Substitutions in a nanobody designed against an archaeal Sm domain-containing protein

A phenylalanine lies on an accessible β-strand of the target, an Sm domain-containing protein from Archaea, with tyrosines and charged side chains nearby. The nanobody described here meets this site through its CDR2 and CDR3 loops.

Target sequence, which may be one domain of the protein: MEPSRKPLNVLSRSVNSYIIIKLKDGLEYRGVMTQCDGYMNIVLEGATEYLDGQPSTNYGNVFIRGNNILYIILDAKRQVPP

Starting nanobody sequence: EVQLVESGGGLVQPGGSLTLSCAASGFTFSTYTMAWYRQAPGKKRELVAGITSDGNTYYMDSVKGRFTISRDNAKNSVYLQMNSLRAEDTAVYYCATNGRSLIILVDMGAYGLWGQGTLVTVSS

Predicted starting complex, target first:
Amino acid sequence: MEPSRKPLNVLSRSVNSYIIIKLKDGLEYRGVMTQCDGYMNIVLEGATEYLDGQPSTNYGNVFIRGNNILYIILDAKRQVPP
Amino acid sequence: EVQLVESGGGLVQPGGSLTLSCAASGFTFSTYTMAWYRQAPGKKRELVAGITSDGNTYYMDSVKGRFTISRDNAKNSVYLQMNSLRAEDTAVYYCATNGRSLIILVDMGAYGLWGQGTLVTVSS
């Protein structure tokens, strides 16, 4: 059984939903996933950077390569910073 | 103190090739994403290609297979090899960094650090 196919199916069902992505450099990006591919490469729209739960910069549309992802949280609650 | 200097632009015929270079100084080049953007007359700047600190690349669809981005951390330089050039590739090309290591920005807006640009003209 090849585990890469199962995470792809979960991700593809979450396209156009708000997700949280933690990268291996410790930064977190939260936004709507508009694209993903079979290598878990992801485009986020409206992506806001977070460090230790605190928002910093909204970067807009961001490309993230799957090999840099530590984890993804699907069905995330959207936090609306002031 | 931070500088990005592009070079290698010029006039070239359709089907031709150019290599653009960008020399960086004033920051720790090896830890940051670098990217090329272009602006054609009357158009907004658009991402052409990006390369993260660990070498992952992203290309806009119209240049995939024709353009290759690369970096040389020992020379603090990023390159754009442009092959099979077309008239629609005519633009001022800008080297840029977003100050991050692992993300490539599709729409940079006013954020980031930019070079002065180098003009590429594809015309017969």

Every structure and effect reported here is a computational prediction, not a measurement. Numbering is sequential along each chain and follows no antibody scheme. Residues belong to the nanobody unless marked as the target's. Each variant is made from and compared with the parent sequence, meaning the best design up to that point.

In the starting model, CDR3 runs alongside the target strand, with I104 and V106 forming backbone hydrogen bonds to target F63 and N61, respectively. CDR2 places D54 in a salt bridge with target K24, N56 against target R65, and Y58 against target F63.

The first variant, D107H, replaces a CDR3 aspartate that only grazes target Y59 and N61. In the prediction it looks equivalent to the parent sequence, which is retained. Histidine is just as peripheral, suggesting that the negative charge is dispensable here.

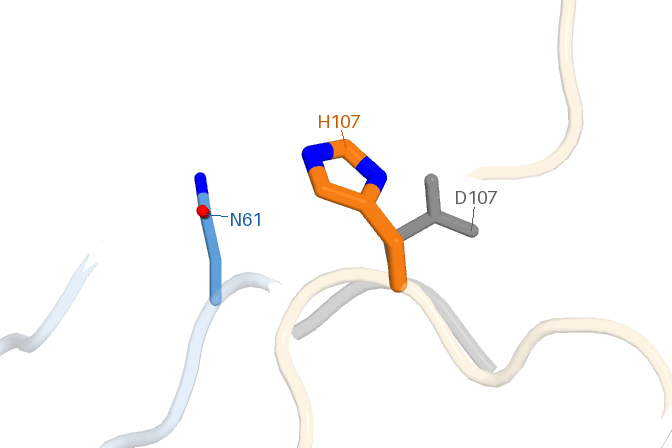
D107H beside target N61, with the old side chain in gray, the new one in orange and the target in blue. The close-ups each come from a single predicted structure, whose polar contacts are dashed; the text counts only contacts that most of the models share.

Consider next S101Q, at a CDR3 serine in marginal contact with target D25. Predicted affinity is neither raised nor lowered appreciably, and the substitution is not kept. Despite its longer reach, glutamine engages target D25 no more closely.

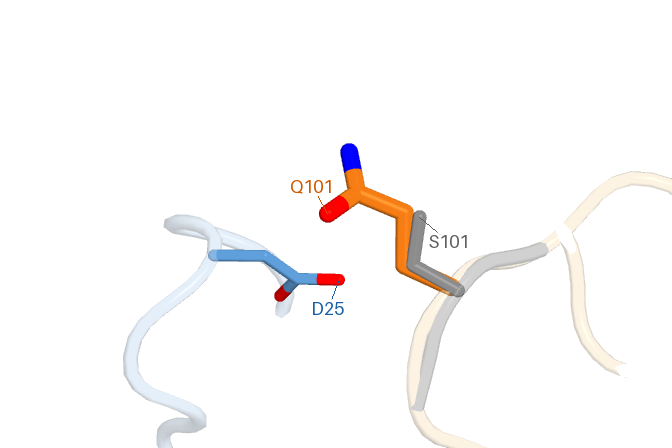
S101Q shown with target D25.

S101D and D107Y together alter the same lightly engaged positions, the first near target D25 and the second near target Y59 and N61. With both substitutions, the complex is predicted to form far less readily. No reliable binding geometry emerges. Repulsion between D101 and target D25 is plausible, as is a poor fit for the tyrosine, but neither change is tested alone.

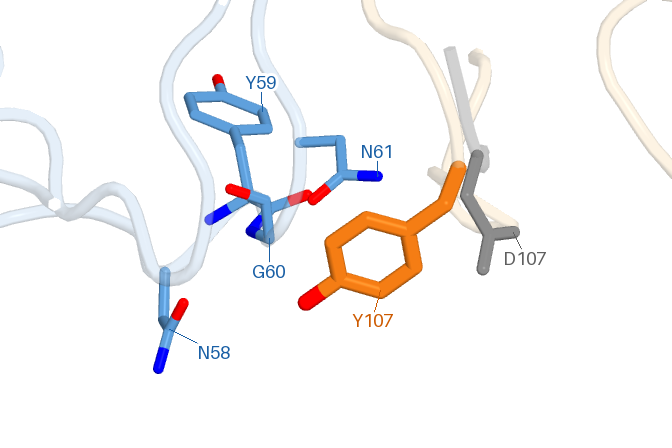
D107Y shown with target N58, Y59, G60 and N61.

N56G removes a CDR2 side chain that lies against target R65 and hydrogen bonds to target R65 and N67. It greatly improves predicted binding, and this variant becomes the parent sequence. Glycine itself makes little contact, but neighboring T57 gains a backbone hydrogen bond to target R65. The small size and flexibility of glycine may let the loop settle in a way that outweighs the lost bonds.

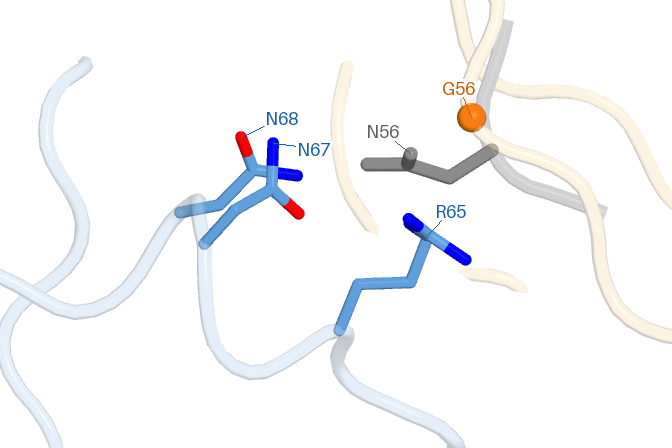
N56G shown with target R65, N67 and N68.

R100M replaces the CDR3 arginine that forms a salt bridge with target E49 and a hydrogen bond to target Y59. The modelled variant looks like a large step backward and cannot be placed on the target with confidence. Methionine is long but uncharged, so the likely cost is leaving target E49 without its partner.

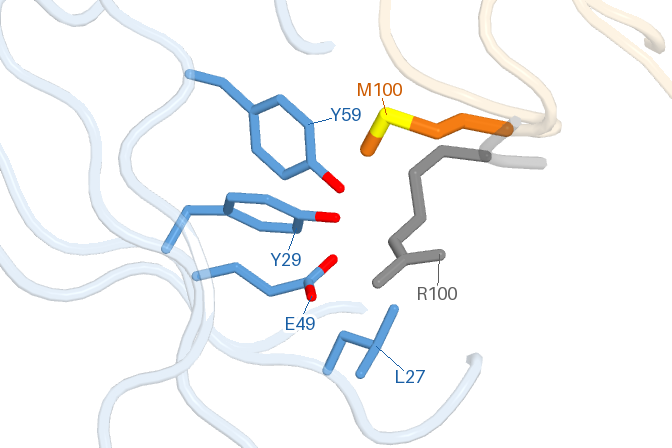
R100M shown with target L27, Y29, E49 and Y59.

Consider I103Y, at a CDR3 isoleucine nestled among target Y29, Y59 and V62. Relative to the parent sequence, computed affinity is sharply lowered. The model gives no dependable arrangement to inspect, but a tyrosine ring is probably too large for this hydrophobic recess.

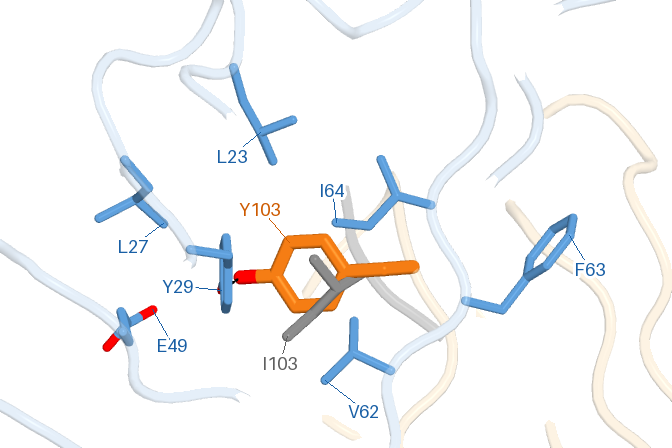
I103Y shown with target residues including Y29, V62 and I64.

L105H changes a CDR3 leucine that rests on target Y59 and V62. Upon this substitution, the complex is expected to form much less readily. Histidine keeps the contact with target V62, but target Y59 loses its packing with positions 105 and 103 and its hydrogen bond with R100. The bond from T57 to target R65 also disappears. A polar ring seems to suit this patch poorly and to unsettle the surrounding interface.

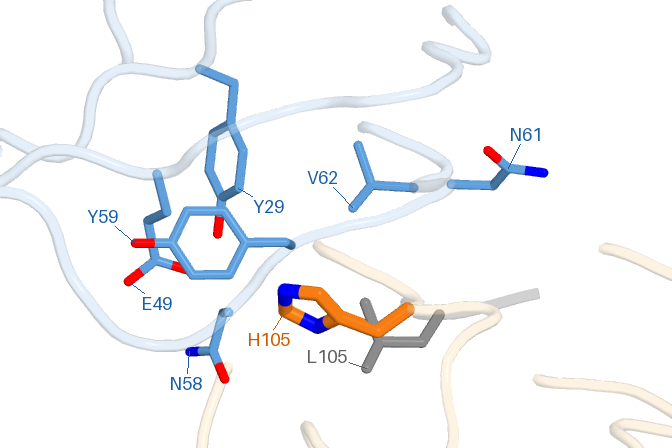
L105H shown with target residues including Y59, N61 and V62.

D107M puts methionine in place of the aspartate at the fringe of target Y59 and N61. It greatly weakens predicted binding. Methionine makes the same faint contacts, which leave the loss unexplained.

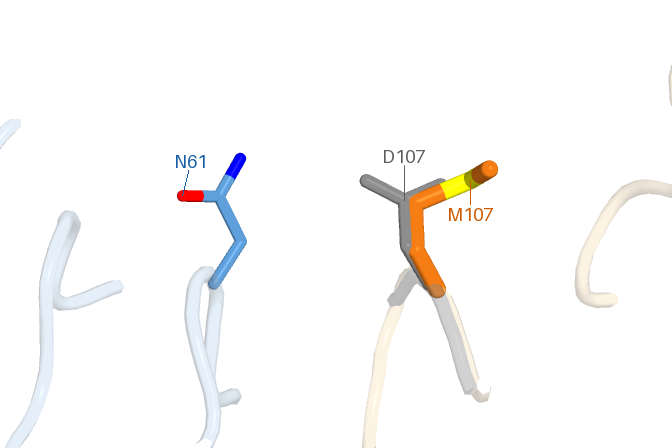
D107M shown with target N61.

D107E lengthens that same loosely engaged aspartate while keeping its charge. In the model, the variant looks about level with the parent sequence and is not adopted. Glutamate still only brushes target Y59 and N61, and L105 loses its packing against target V62 at no evident cost. Together with the histidine and methionine variants, this suggests that the position prefers polar side chains.

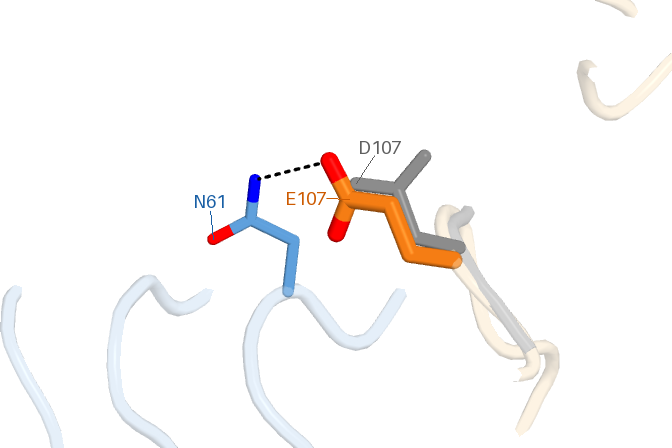
D107E shown with target N61.

Consider R100S, which replaces the arginine bonded to target E49 and Y59 with a short polar residue. Predicted affinity falls far below that of the parent sequence. Serine forms no salt bridge and scarcely reaches target Y59. New packing of I103 against target I64 and of V106 against target V62 does not compensate, which again points to a need for a long, positive side chain.

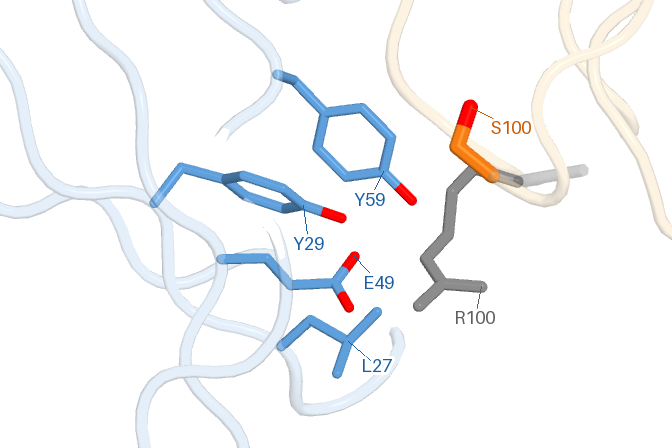
R100S shown with target L27, Y29, E49 and Y59.

Y58R and D107P jointly replace the CDR2 tyrosine lying against target F63 and the aspartate bordering target Y59 and N61. With this pair, the complex is predicted to form far less readily, and its geometry is uncertain. Loss of aromatic packing or a proline constraint on CDR3 could be responsible, but their effects cannot be separated.

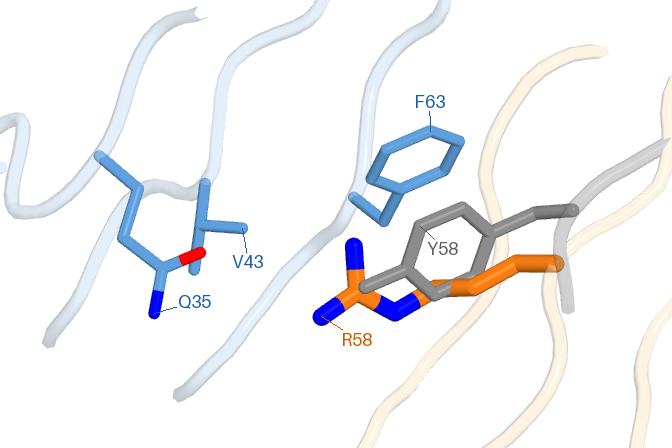
Y58R shown with target Q35, V43 and F63.

I103V trims a carbon from the isoleucine that contacts target Y29, Y59 and V62. It weakens predicted binding, though less severely than I103Y. Valine retains target Y29 and V62 but no longer packs against target Y59, and T57 loses its bond to target R65. Since both a larger and a smaller residue fare worse, isoleucine appears well matched to the space.

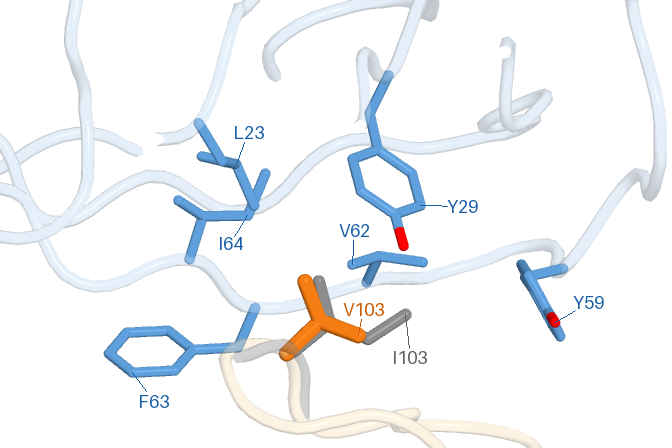
I103V shown with target residues including Y29, Y59 and V62.

L105K introduces a charge where leucine covers target Y59 and V62. The modelled variant looks like a major setback. Lysine stays against target Y59 but leaves target V62, while the T57 bond to target R65 and a contact between Y111 and the target's own T57 are lost. D54, I103 and V106 gain contacts with target N67, I64 and V62, respectively, without offsetting this. As with histidine, polarity on a hydrophobic surface is the likely problem.

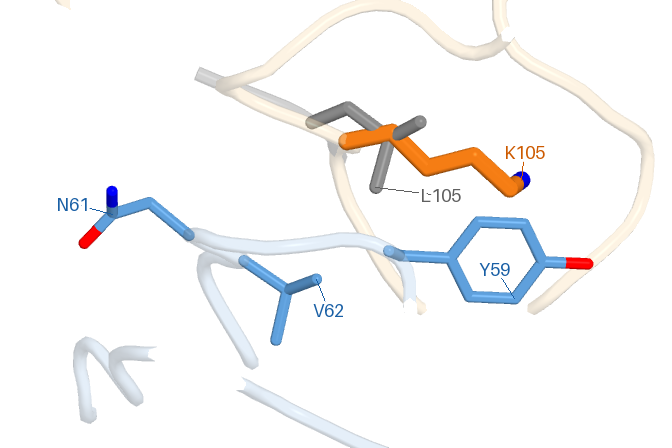
L105K shown with target Y59, N61 and V62.

Consider V106L, at the valine that touches target N61 and pairs with its backbone. Predicted affinity is raised, and the substitution joins N56G in the parent sequence. Leucine preserves both interactions and also reaches target F63. The gain probably comes from covering more of that aromatic ring while leaving the backbone pairing intact.

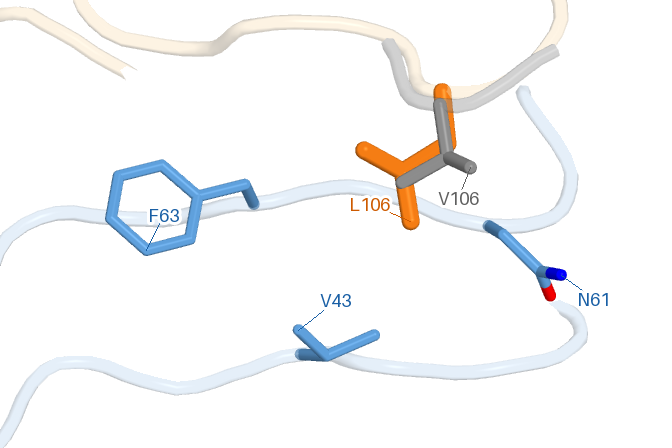
V106L shown with target V43, N61 and F63.

R100K and I104L are conservative changes to the arginine paired with target E49 and the isoleucine that lies on target F63 and bonds to its backbone. With both in place, the complex is expected to form much less readily. The new residues keep those interactions and L106 gains contact with target V43, but I103 parts from target Y59 and Y111 from target T57. Exact side-chain shape may matter at either substituted position, although this variant cannot show which.

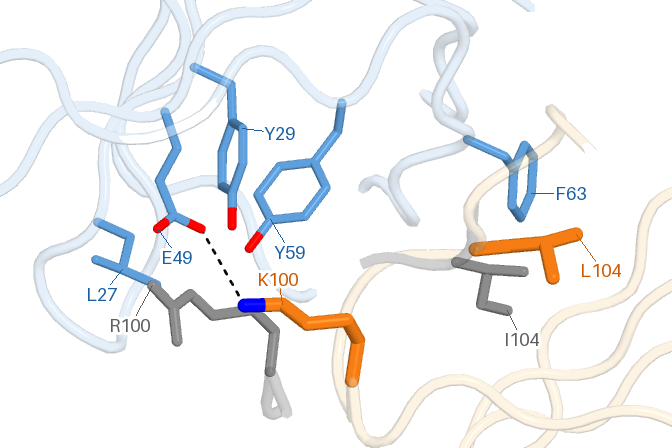
R100K and I104L shown with target L27, Y29, E49, Y59 and F63.

L102G removes a CDR3 side chain that spreads across target L23, K24, D25 and N68. It has little effect on predicted binding and is not carried forward. Glycine forms a backbone hydrogen bond with target R65, D54 gains packing and a salt bridge with that same arginine, and Y58 reaches target V43, although I103 loses contact with target Y59. This rearrangement may make up for the missing leucine.

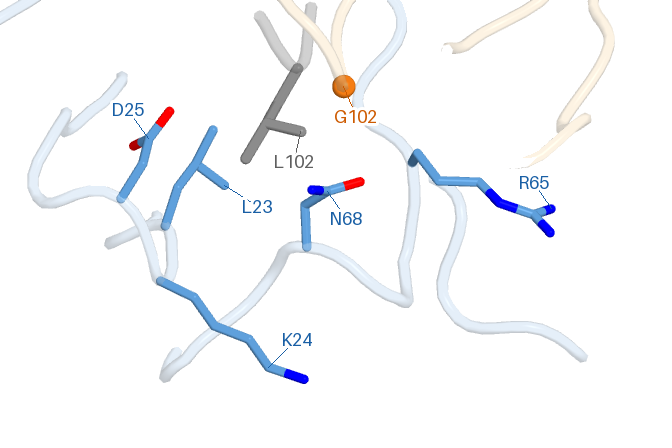
L102G shown with target L23, K24, D25, R65 and N68.

Y32R and L105P combine a change at a CDR1 tyrosine that has no consistent target contact with one at the leucine resting on target Y59 and V62. In the prediction the variant looks like an improvement, and both substitutions enter the parent sequence. R32 also lacks a stable contact, and P105 only skims target Y59, N61 and V62. However, D107 now lies against target N61 and hydrogen bonds to its backbone, while Y111 leaves target T57. Proline may hold CDR3 in a shape that brings D107 inward, but neither substitution can be credited alone.

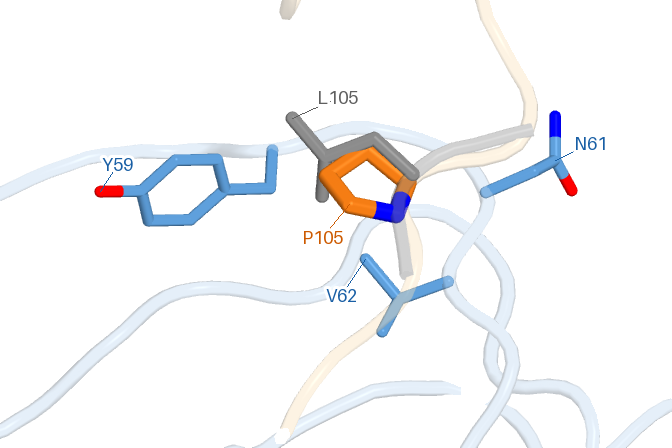
L105P shown with target Y59, N61 and V62.

Consider G56S with I104Y, which enlarge the glycine close to target R65 and the isoleucine paired with target F63. Computed affinity is greatly lowered. Serine hydrogen bonds to target N67, and tyrosine keeps the interactions with target F63 while extending to target R65. L102 regains contact with target L23 and K24, but D54 loses a hydrogen bond to target N68. Either larger residue might displace CDR2, and added contacts evidently do not guarantee a better prediction.

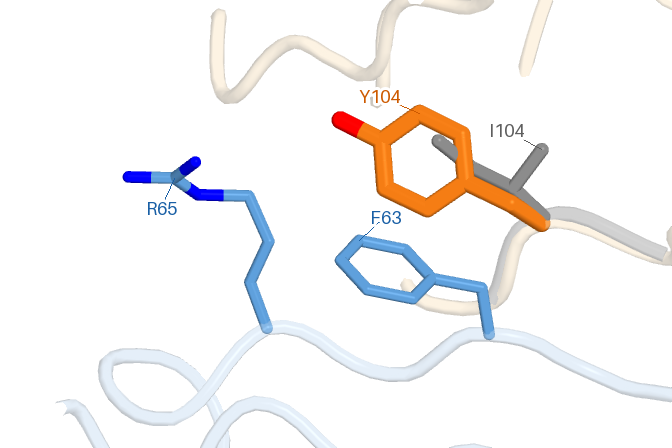
I104Y shown with target F63 and R65.

L102G is also made in the parent sequence carrying R32 and P105, where the leucine contacts target D25 and N68. Upon this substitution, the complex is predicted to form far less readily. The glycine backbone bonds to target N68, but D54 loses its own bond to that residue, and the earlier gains around target R65 do not recur. Whether the leucine can be spared seems to depend on how the surrounding loops can adjust.

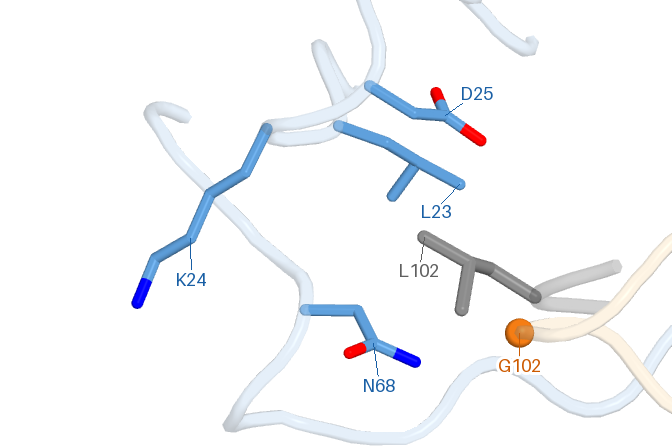
L102G shown with target L23, K24, D25 and N68.

The best design overall carries Y32R, N56G, L105P and V106L. It is predicted to bind far better than the starting nanobody, and its interface is modelled with confidence.

Final nanobody sequence: EVQLVESGGGLVQPGGSLTLSCAASGFTFSTRTMAWYRQAPGKKRELVAGITSDGGTYYMDSVKGRFTISRDNAKNSVYLQMNSLRAEDTAVYYCATNGRSLIIPLDMGAYGLWGQGTLVTVSS

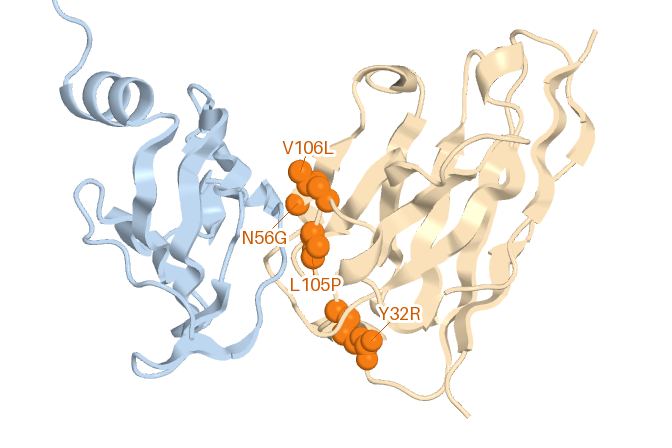
The final complex, with the target in pale blue, the nanobody in pale orange and the side chains that differ from the start as orange spheres.

Against this target, the predictions favor a CDR3 that pairs its backbone with target F63 and N61 through positions 104 and 106, with isoleucine and leucine there covering the phenylalanine. Alongside, they favor isoleucine at 103 to fit among target Y29, Y59, V62 and I64, and arginine at 100 to pair with target E49. In CDR2, glycine is preferred at 56, while Y58 lies against target F63 and D54 bonds to target N68. Proline at 105 is favored as tested, together with arginine at 32. In that setting, position 102 needs its leucine over glycine, and D107 supplies hydrogen bonds to target N61.

The predictions disfavor removing the charge at 100, enlarging or shrinking I103, placing histidine or lysine at 105, and placing methionine at 107. Changes at 58 and 104 also fare poorly, but they appear only alongside other substitutions, so the evidence against them is less direct.